Changing an antibody Fv against a RelE/ParE family toxin

The target is a type II toxin-antitoxin system RelE/ParE family toxin from Actinomycetes: MVWKIEYSPRVVKAFKKDLDHEIVRRMVAKLEEAAALDDPTEMAKPMQGGLKGLWSYRIAGGYRVIADVQPDRLVILAVDAGPRRSVYER

The starting Fv, numbered sequentially along each chain, is: VH: QVQLQESGAGLVKPSETLSLTCGVAGGSISGYYWSWIRQPPGKGLEWIGEIDHDGFTNYNPSLKSRVTISVDTSKSQFSLKLSSVTAADTAVYYCARIKELKRNILLIDYWGQGTLVTVSS VL: DIQMTQSPSILSASVGDRVTITCRASQSVDGEVAWYQQKPGKAPTLVIYDGSTLHSGVPSRFSGTESGTEFTLTISSLQPDDFATYYCQQLDSSPYTFGQGTKLEIK

A model of the two together, with the target as the first chain:
């Protein structure tokens, strides 16, 4: 399977303005690793509550990328990125 | 079966650098996170830091200015250096392996036996 | 840093007792709590991970539960081998902090 990665405008802005370059590099690398799997959610934790249906990817240092994993389109859509506390609060 | 073994000097003088090596037998260095944890005599456990999947180090902020963790894949070893030690750094030091399971679940599945390092004149 | 507040510090019990040890996280850790058993002079050994999953080879009398930020280790019928010090640890965010420990000792 060939998964594509898409980044929402919110995530693109966070990558450019809010997050350290090394953390951004790790977030991108994590999603690329997930996209190489038949099931990208094997590397992610399901979100609960108001974020149910989304997936959380762990990045070192307490950071997360929140993604909408869409099997019908073979797309991993990054919808939020940042420190755990900020992405879980929305 | 994976085995972890700490080695290094058991006595370190104040202001000097504590240096330990963890040998990894029966398994790969690649694909895991590698951590150091310490326990002062009669006290609780303190996480020192780790090397993650991508070689990125994370250190406990309380120790960050004095800690270096490194890995030598060719020797199947990873190491801890703690600079400018005082009596407060006297502890049993453990190396440990962090495994990531599906759904991003972390666990420490192997610990070394621990080695006491005493900081004394 | 996420603080893990463990209670009680010391628990006296008899063989056959049901005992519980609690650990409260200062913020949400998404169930990412491990429990360890440590005997004197030995390294800790894993009992529970991910809040409630029993590690391979650990007796079924051990169980873990969670409610919000509170995590509980239960031993349903205490055996002589279970007298030890127990620690919780969160693995949600570095630094991966431990509780201060609970010494479970014979009454």
């Amino acid at each position: 399977m060939v998964w594509k990665i898409e980044y929402s405008p919110r995530v693109v802005k966070a990558f450019k303005k809010d997050l350290d370059h090394e953390i951004v590099r790790r977030m991108v690398a994590k999603l690329e690793e997930a996209a190489a799997l038949d099931d990208p959610t094997e590397m992610a934790k399901p979100m609960q509550g108001g974020l149910k249906g989304l997936w959380s990817y762990r990045i070192a240092g307490g950071y997360r990328v929140i993604a909408d994993v869409q099997p019908d389109r073979l797309v991993i859509l990054a919808v939020d990125a940042g420190p755990r506390r900020s992405v879980y609060e929305r | 079966q994976v085995q972890l073994q700490e080695s290094g000097a058991g006595l370190v003088k104040p202001s000097e650098t504590l240096s330990l090596t963890c040998g990894v037998a029966g398994g790969s260095i690649s694909g895991y996170y590698w951590s150091w944890i310490r326990q002062p005599p009669g006290k609780g456990l303190e996480w020192i830091g780790e090397i993650d999947h991508d070689g990125f180090t994370n250190y406990n902020p309380s120790l960050k200015s004095r800690v270096t963790i490194s890995v030598d894949t060719s020797k199947s070893q990873f190491s801890l250096k703690l600079s400018s030690v005082t009596a407060a750094d006297t502890a049993v030091y453990y190396c440990a392996r962090i495994k990531e399971l599906k759904r991003n679940i972390l666990l420490i599945d192997y610990w070394g036996q621990g080695t006491l390092v005493t900081v004394s004149s | 840093d996420i603080q893990m507040t463990q209670s009680p510090s010391i628990l006296s019990a008899s063989v056959g007792d049901r005992v519980t040890i609690t650990c409260r996280a200062s913020q949400s850790v998404d169930g990412e709590v491990a429990w360890y058993q440590q005997k004197p002079g030995k390294a800790p050994t894993l009992v529970i991970y991910d809040g409630s999953t029993l590690h391979s080879g650990v007796p079924s009398r051990f169980s873990g539960t969670e409610s919000g930020t509170e995590f509980t280790l239960t031993i349903s019928s205490l055996q002589p081998d279970d007298f030890a010090t127990y620690y919780c640890q969160q693995l949600d965010s570095s630094p991966y902090t431990f509780g201060q420990g609970t010494k479970l000792e014979i009454k």

All structures and changes in binding here come from computation, not measurement.

What does heavy D52M, in CDR-H2, do in round 1?

Result: The design ranks about the same, and the baseline stays. Heavy Asp52 forms a salt bridge with target Arg26, whereas methionine only grazes target Arg26 and Ala60. The bridge seems dispensable, perhaps because heavy Asp54 also pairs with that arginine.

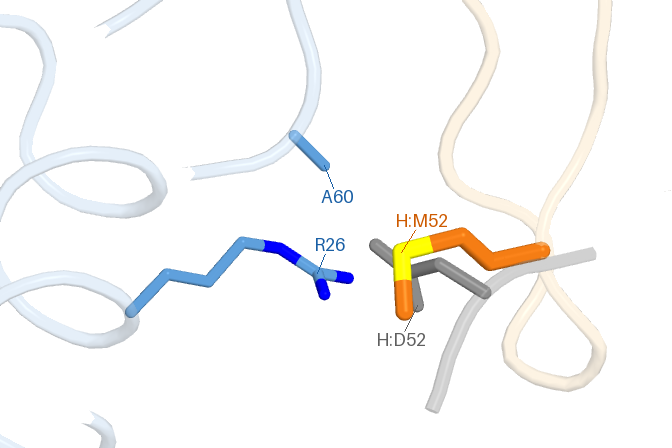
Heavy D52M, with the old side chain gray, the new one orange, and target Arg26 and Ala60 blue. Here and below, any dashes link polar atoms that lie close in one sampled model; the discussion ignores those that don't recur across predictions.

How does heavy L106V, in CDR-H3, fare in round 2?

Result: Predicted binding is essentially unchanged, so leucine stays. Both side chains rest against target Arg58, suggesting that either branched hydrocarbon can cover this strand residue.

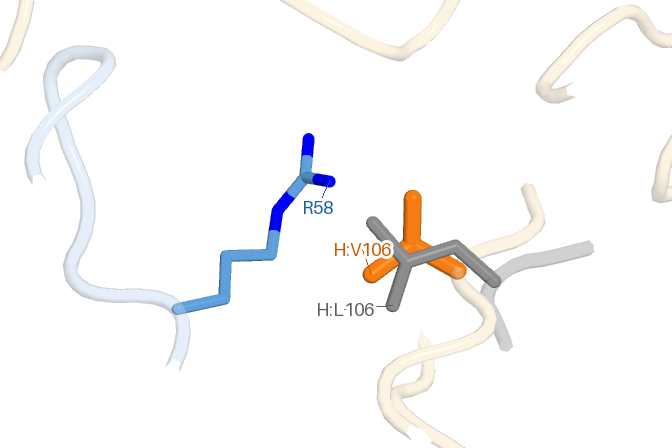
Heavy L106V beside target Arg58.

What follows from light D30I, in CDR-L1, in round 3?

Result: The variant is a poorer predicted binder and is dropped. Light Asp30 makes a salt bridge with target Arg84, a hydrogen bond to target Tyr88 and a backbone hydrogen bond to target Lys45. The variant cannot be placed reliably, but isoleucine can supply neither polar side-chain contact, which probably explains the loss.

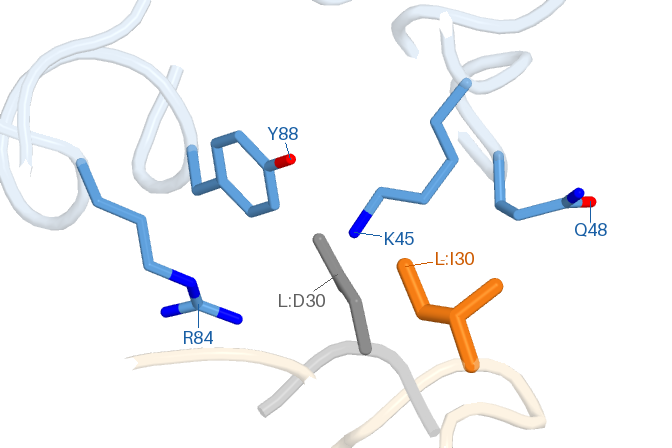
Light D30I with target Lys45, Arg84 and Tyr88.

Round 4 combines heavy N104Y + light S93Y. What happens?

Result: The pair ranks far worse and is discarded. In CDR-H3, heavy Asn104 lies against target Arg58 and hydrogen-bonds with it, while light Ser93 in CDR-L3 only brushes the target. The variant has no dependable modelled position. A tyrosine may crowd the interface, but neither change can be blamed alone.

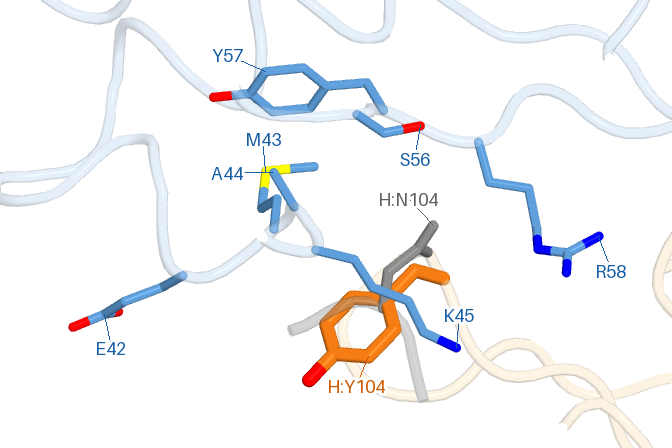
Heavy N104Y among target Met43, Lys45 and Arg58.

What does round 5 show for light S93D + S94Q, both in CDR-L3?

Result: Predicted binding is stronger, and both changes enter the baseline. Where serine made only glancing contact, light Asp93 packs against target Arg84 and forms a salt bridge with target Arg85. Light Gln94, like the serine before it, skims target Gly61 and Gly62. Elsewhere, heavy Asn58 gains a hydrogen bond to the backbone of target Ala60, while some contacts disappear, including that of light Ser28 with target Arg84. An acid facing neighboring arginines is a plausible source of the gain, though the pair does not isolate it.

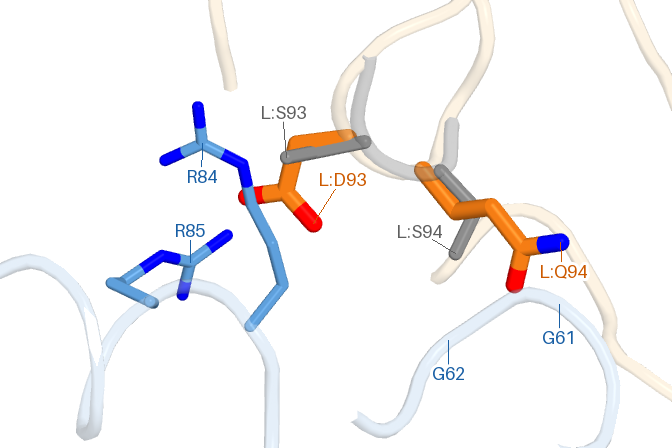
Light S93D + S94Q near target Gly61, Gly62, Arg84 and Arg85, with the old binder laid onto the new pose.

How does heavy L106K compare in round 6?

Result: It is predicted to weaken binding and is not kept. Leucine covers target Arg58, but lysine finds no lasting contact. Heavy Asp52 and Asp54 also lose their salt bridges with target Arg26, although heavy Phe56 and Asn58 gain contacts. Since valine is tolerated here, the likely problem is a positive charge beside an arginine.

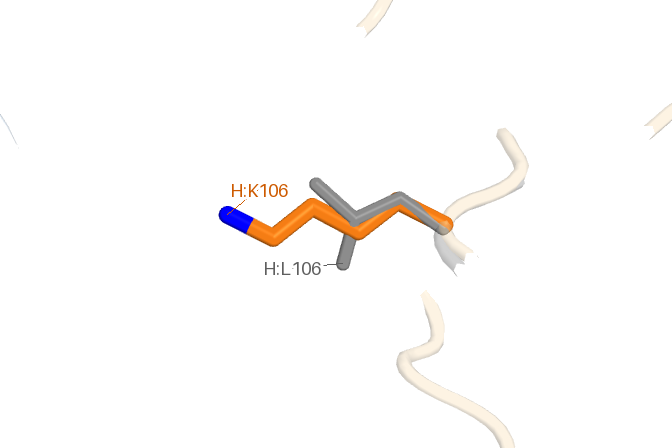
Heavy L106K, with the old binder laid onto the new pose and no target residue near enough to draw.

What comes of heavy R103W + N104W in round 7?

Result: This is a far poorer predicted binder, so the baseline holds. Heavy Arg103 shares a backbone hydrogen bond with target Glu42. Heavy Asn104 nestles against target Ala44, Lys45 and Arg58 and bonds to the backbones of target Met43 and Arg58. The tryptophans may be too bulky for this spot, though the variant's placement is too uncertain to tell.

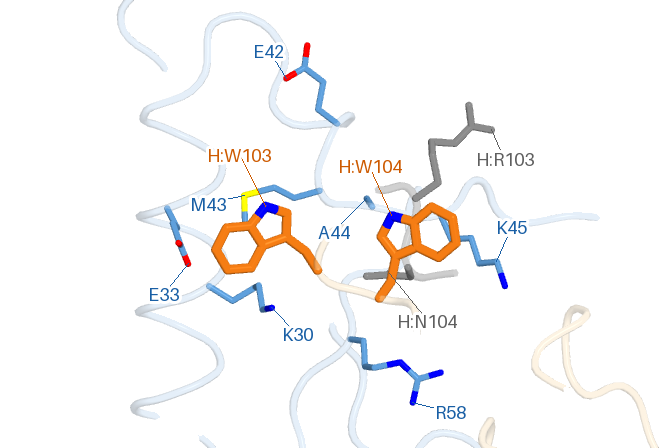
Heavy R103W + N104W with target Glu42, Met43, Ala44, Lys45 and Arg58.

What about heavy R103H alone, in round 8?

Result: It ranks about level with the baseline, and arginine stays. Histidine keeps the main-chain bond with target Glu42 and adds hydrogen bonds to the backbones of target Thr41 and Ala44. These bring no evident benefit, so the position may contribute mostly through its backbone.

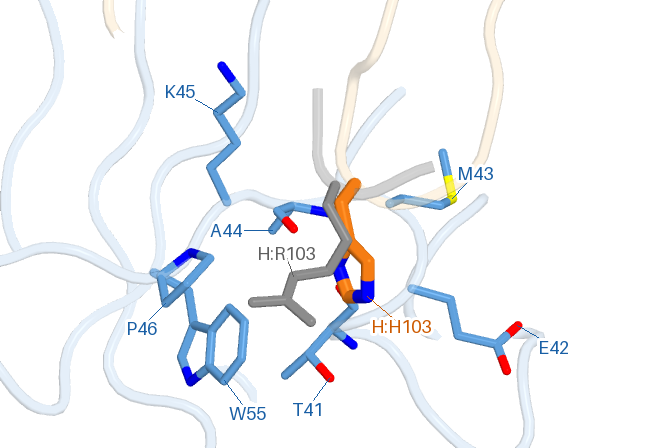
Heavy R103H near target Thr41, Glu42 and Ala44.

Round 9 pairs heavy Y33R + E100M, in CDR-H1 and CDR-H3. How does it rank?

Result: About the same, and neither change is carried forward. Heavy Tyr33 packs against target Ala60, which arginine hardly reaches. Heavy Met100, meanwhile, settles against target Arg58, which glutamate only brushed. Light Tyr96 gains a hydrogen bond to that arginine, and heavy Arg103 loses its bond to target Glu42. The gains and losses may cancel.

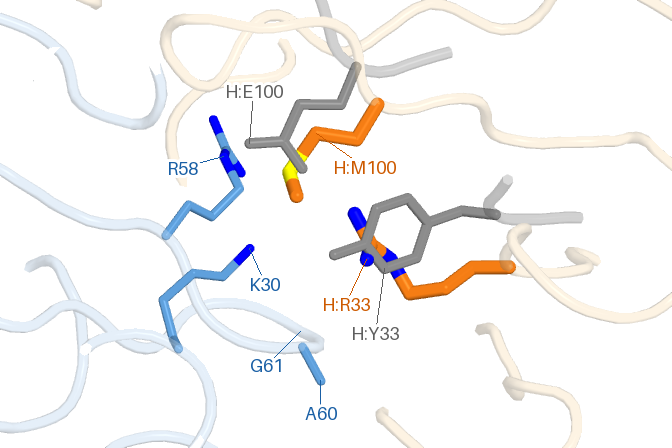
Heavy Y33R + E100M with target Lys30, Arg58, Ala60 and Gly61.

What is the effect of heavy N104A in round 10?

Result: Predicted binding is far stronger, making this the baseline. Alanine gives up asparagine's packing and its side-chain bonds to the target backbone, keeping only the hydrogen bond from its own backbone to target Arg58. The contacts alone do not explain the gain. Possibly a small side chain lets the loop sit with less strain, or avoids the cost of burying a polar amide.

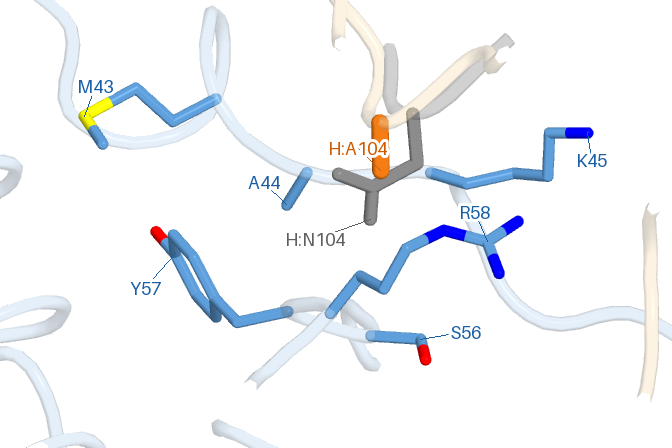
Heavy N104A among target Met43, Ala44, Lys45 and Arg58.

How does heavy Y33D + light Q94Y perform in round 11?

Result: It ranks worse and is set aside. Heavy Tyr33 packs against target Ala60 and bonds to its backbone, whereas aspartate holds no stable contact. Light Tyr94 lies more fully against target Gly61 and Gly62 than glutamine does. Losses elsewhere include the salt bridge from heavy Glu100 to target Lys30 and the backbone bond from light Leu91 to target Arg58. The new packing apparently fails to compensate.

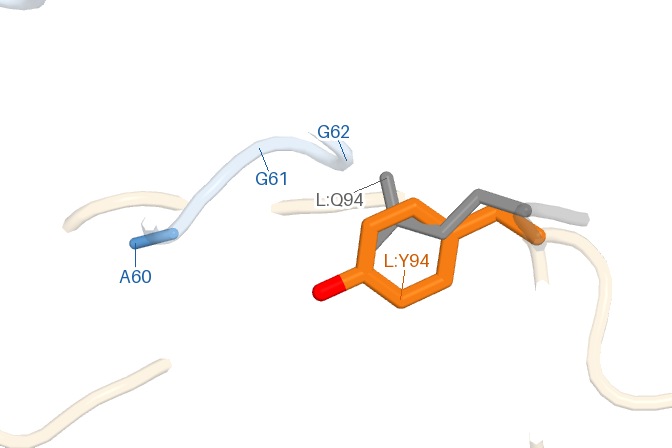
Light Q94Y beside target Ala60, Gly61 and Gly62.

What does light D93F do in round 12?

Result: Predicted binding is weaker, so aspartate remains. Phenylalanine lies against target Arg84 and Arg85 but cannot reproduce the salt bridge with the latter. Heavy Asn58 also trades its bond to target Ala60 for packing against target Gly61. This suggests that negative charge suits these arginines better than an aromatic ring.

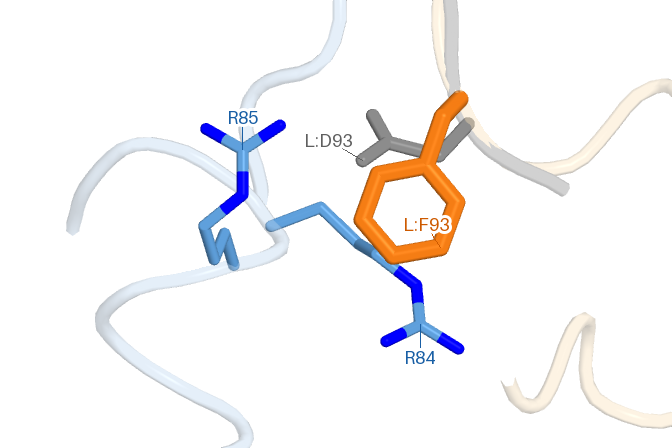
Light D93F with target Arg84 and Arg85.

In round 13, what follows from light E32W, in CDR-L1?

Result: The change is predicted to weaken binding greatly and is dropped. Light Glu32 forms salt bridges with target Lys45 and Arg58. Tryptophan touches both but balances neither charge, and the bridge from light Asp93 to target Arg85 also goes. Charge pairing seems to matter more here than added surface.

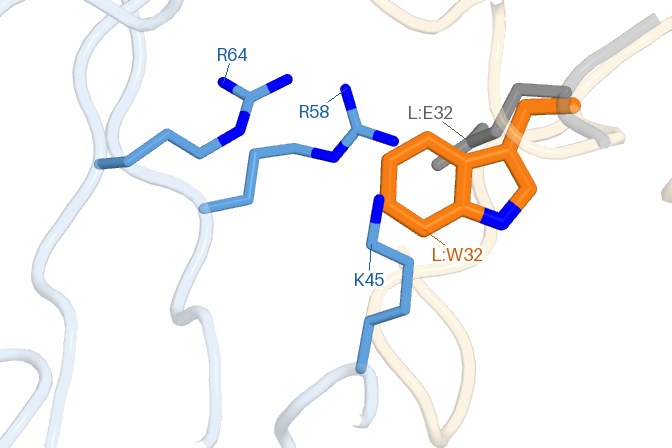
Light E32W near target Lys45, Arg58 and Arg64.

Where does heavy E100R rank in round 14?

Result: Far worse than the baseline, which stands. Heavy Glu100 forms a salt bridge with target Lys30 and leans on target Arg58. No trustworthy arrangement emerges for the variant, but repulsion from those basic residues is a likely cause. Methionine was tolerated within round 9's pair, so avoiding positive charge may matter more than keeping the acid.

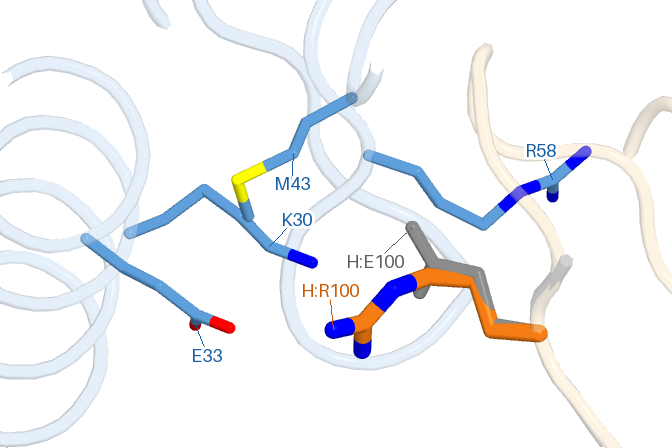
Heavy E100R laid onto the earlier design's pose, with target Lys30, Glu33, Met43 and Arg58.

What happens with heavy F56I + R103E in round 15?

Result: Predicted binding is far weaker, and the pair is discarded. Heavy Phe56, in CDR-H2, spans target Glu22, Ile23 and Arg26 on a helix and target Ala60 on a strand. Isoleucine may cover this patch poorly, and heavy Glu103 may repel target Glu42, the backbone partner of the original arginine. Both ideas are tentative, since the changes come together and the variant has no reliable placement.

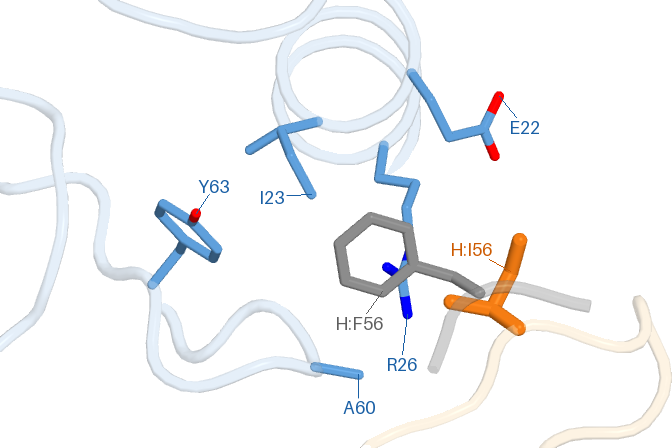
Heavy F56I with target Glu22, Ile23, Arg26 and Ala60.

How does heavy N58S, in CDR-H2, fare in round 16?

Result: It gives a better predicted binder and joins the baseline. Asparagine's hydrogen bond to the backbone of target Ala60 gives way to serine packing against target Gly61, which heavy Phe56 now contacts too. A shorter side chain may allow a closer approach to the exposed backbone at this glycine.

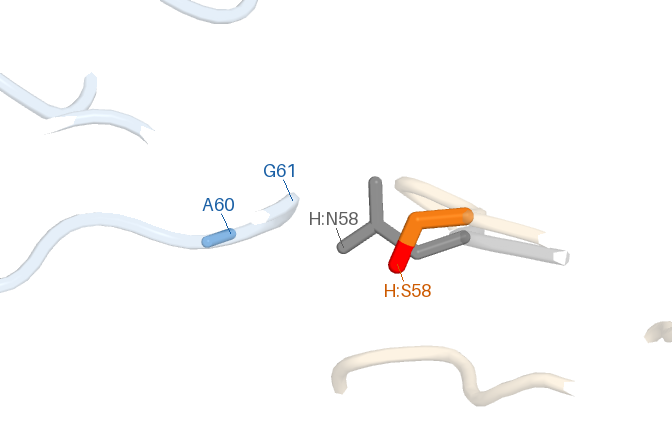
Heavy N58S beside target Ala60 and Gly61.

What does round 17 show for heavy K102A + A104L?

Result: The design ranks far worse and is not adopted. Heavy Lys102 only grazes target Glu42, while heavy Ala104 bonds through its backbone to target Arg58. The variant's contacts cannot be assigned with confidence. Crowding by leucine would fit the tyrosine and tryptophan results at heavy position 104, but each of these came with another change.

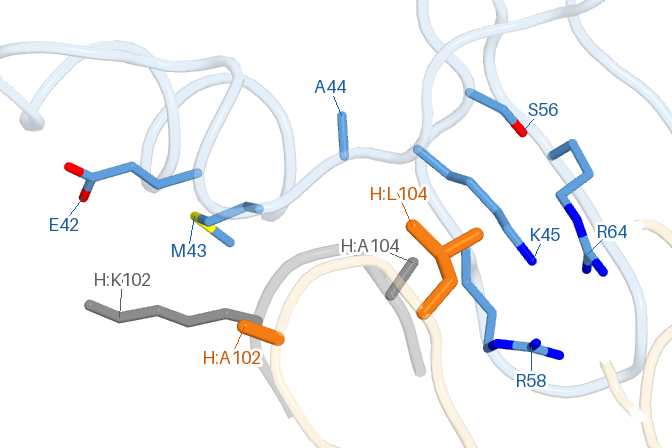
Heavy K102A + A104L near target Glu42, Met43, Lys45 and Arg58.

The best design overall carries heavy N58S + N104A and light S93D + S94Q, and ranks far better than the start, with a confidently predicted interface: VH: QVQLQESGAGLVKPSETLSLTCGVAGGSISGYYWSWIRQPPGKGLEWIGEIDHDGFTSYNPSLKSRVTISVDTSKSQFSLKLSSVTAADTAVYYCARIKELKRAILLIDYWGQGTLVTVSS VL: DIQMTQSPSILSASVGDRVTITCRASQSVDGEVAWYQQKPGKAPTLVIYDGSTLHSGVPSRFSGTESGTEFTLTISSLQPDDFATYYCQQLDDQPYTFGQGTKLEIK

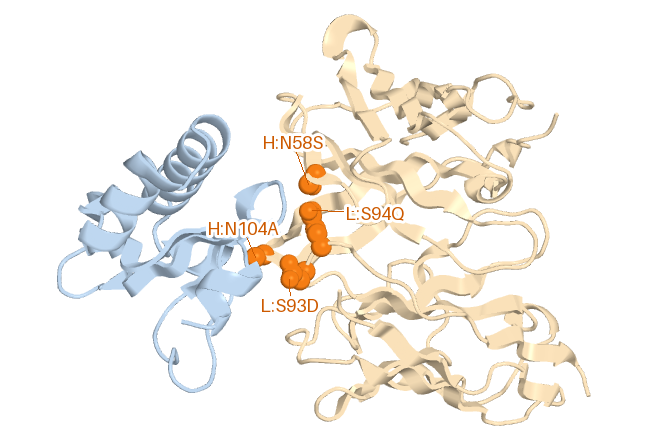
The whole final complex, with the target pale blue, the binder pale orange and side chains that differ from the start as orange spheres.

What, then, does this target want from a binder?

The predictions favor acidic side chains facing its basic surface: light Glu32 at target Lys45 and Arg58, light Asp30 at target Arg84, and light Asp93 near target Arg84 and Arg85, although the best design's model keeps only its packing against the former. Light Asp92, never varied, pairs with target Arg64 and Arg84. Heavy Glu100 and Asp52 bridge to target Lys30 and Arg26 respectively, but appear more replaceable.

They also favor small residues where the loops approach the target strand, namely heavy Ala104 and Ser58, even at the cost of hydrogen bonds. Nearby, a branched hydrocarbon at heavy position 106 suits target Arg58, and the rings of heavy Tyr33 and Phe56 cover the patch around target Ala60, though neither ring was changed alone.

The predictions argue against positive charge at heavy positions 100 and 106, against hydrophobic replacements for the acids at light positions 30, 32 and 93, and probably against bulk at heavy position 104.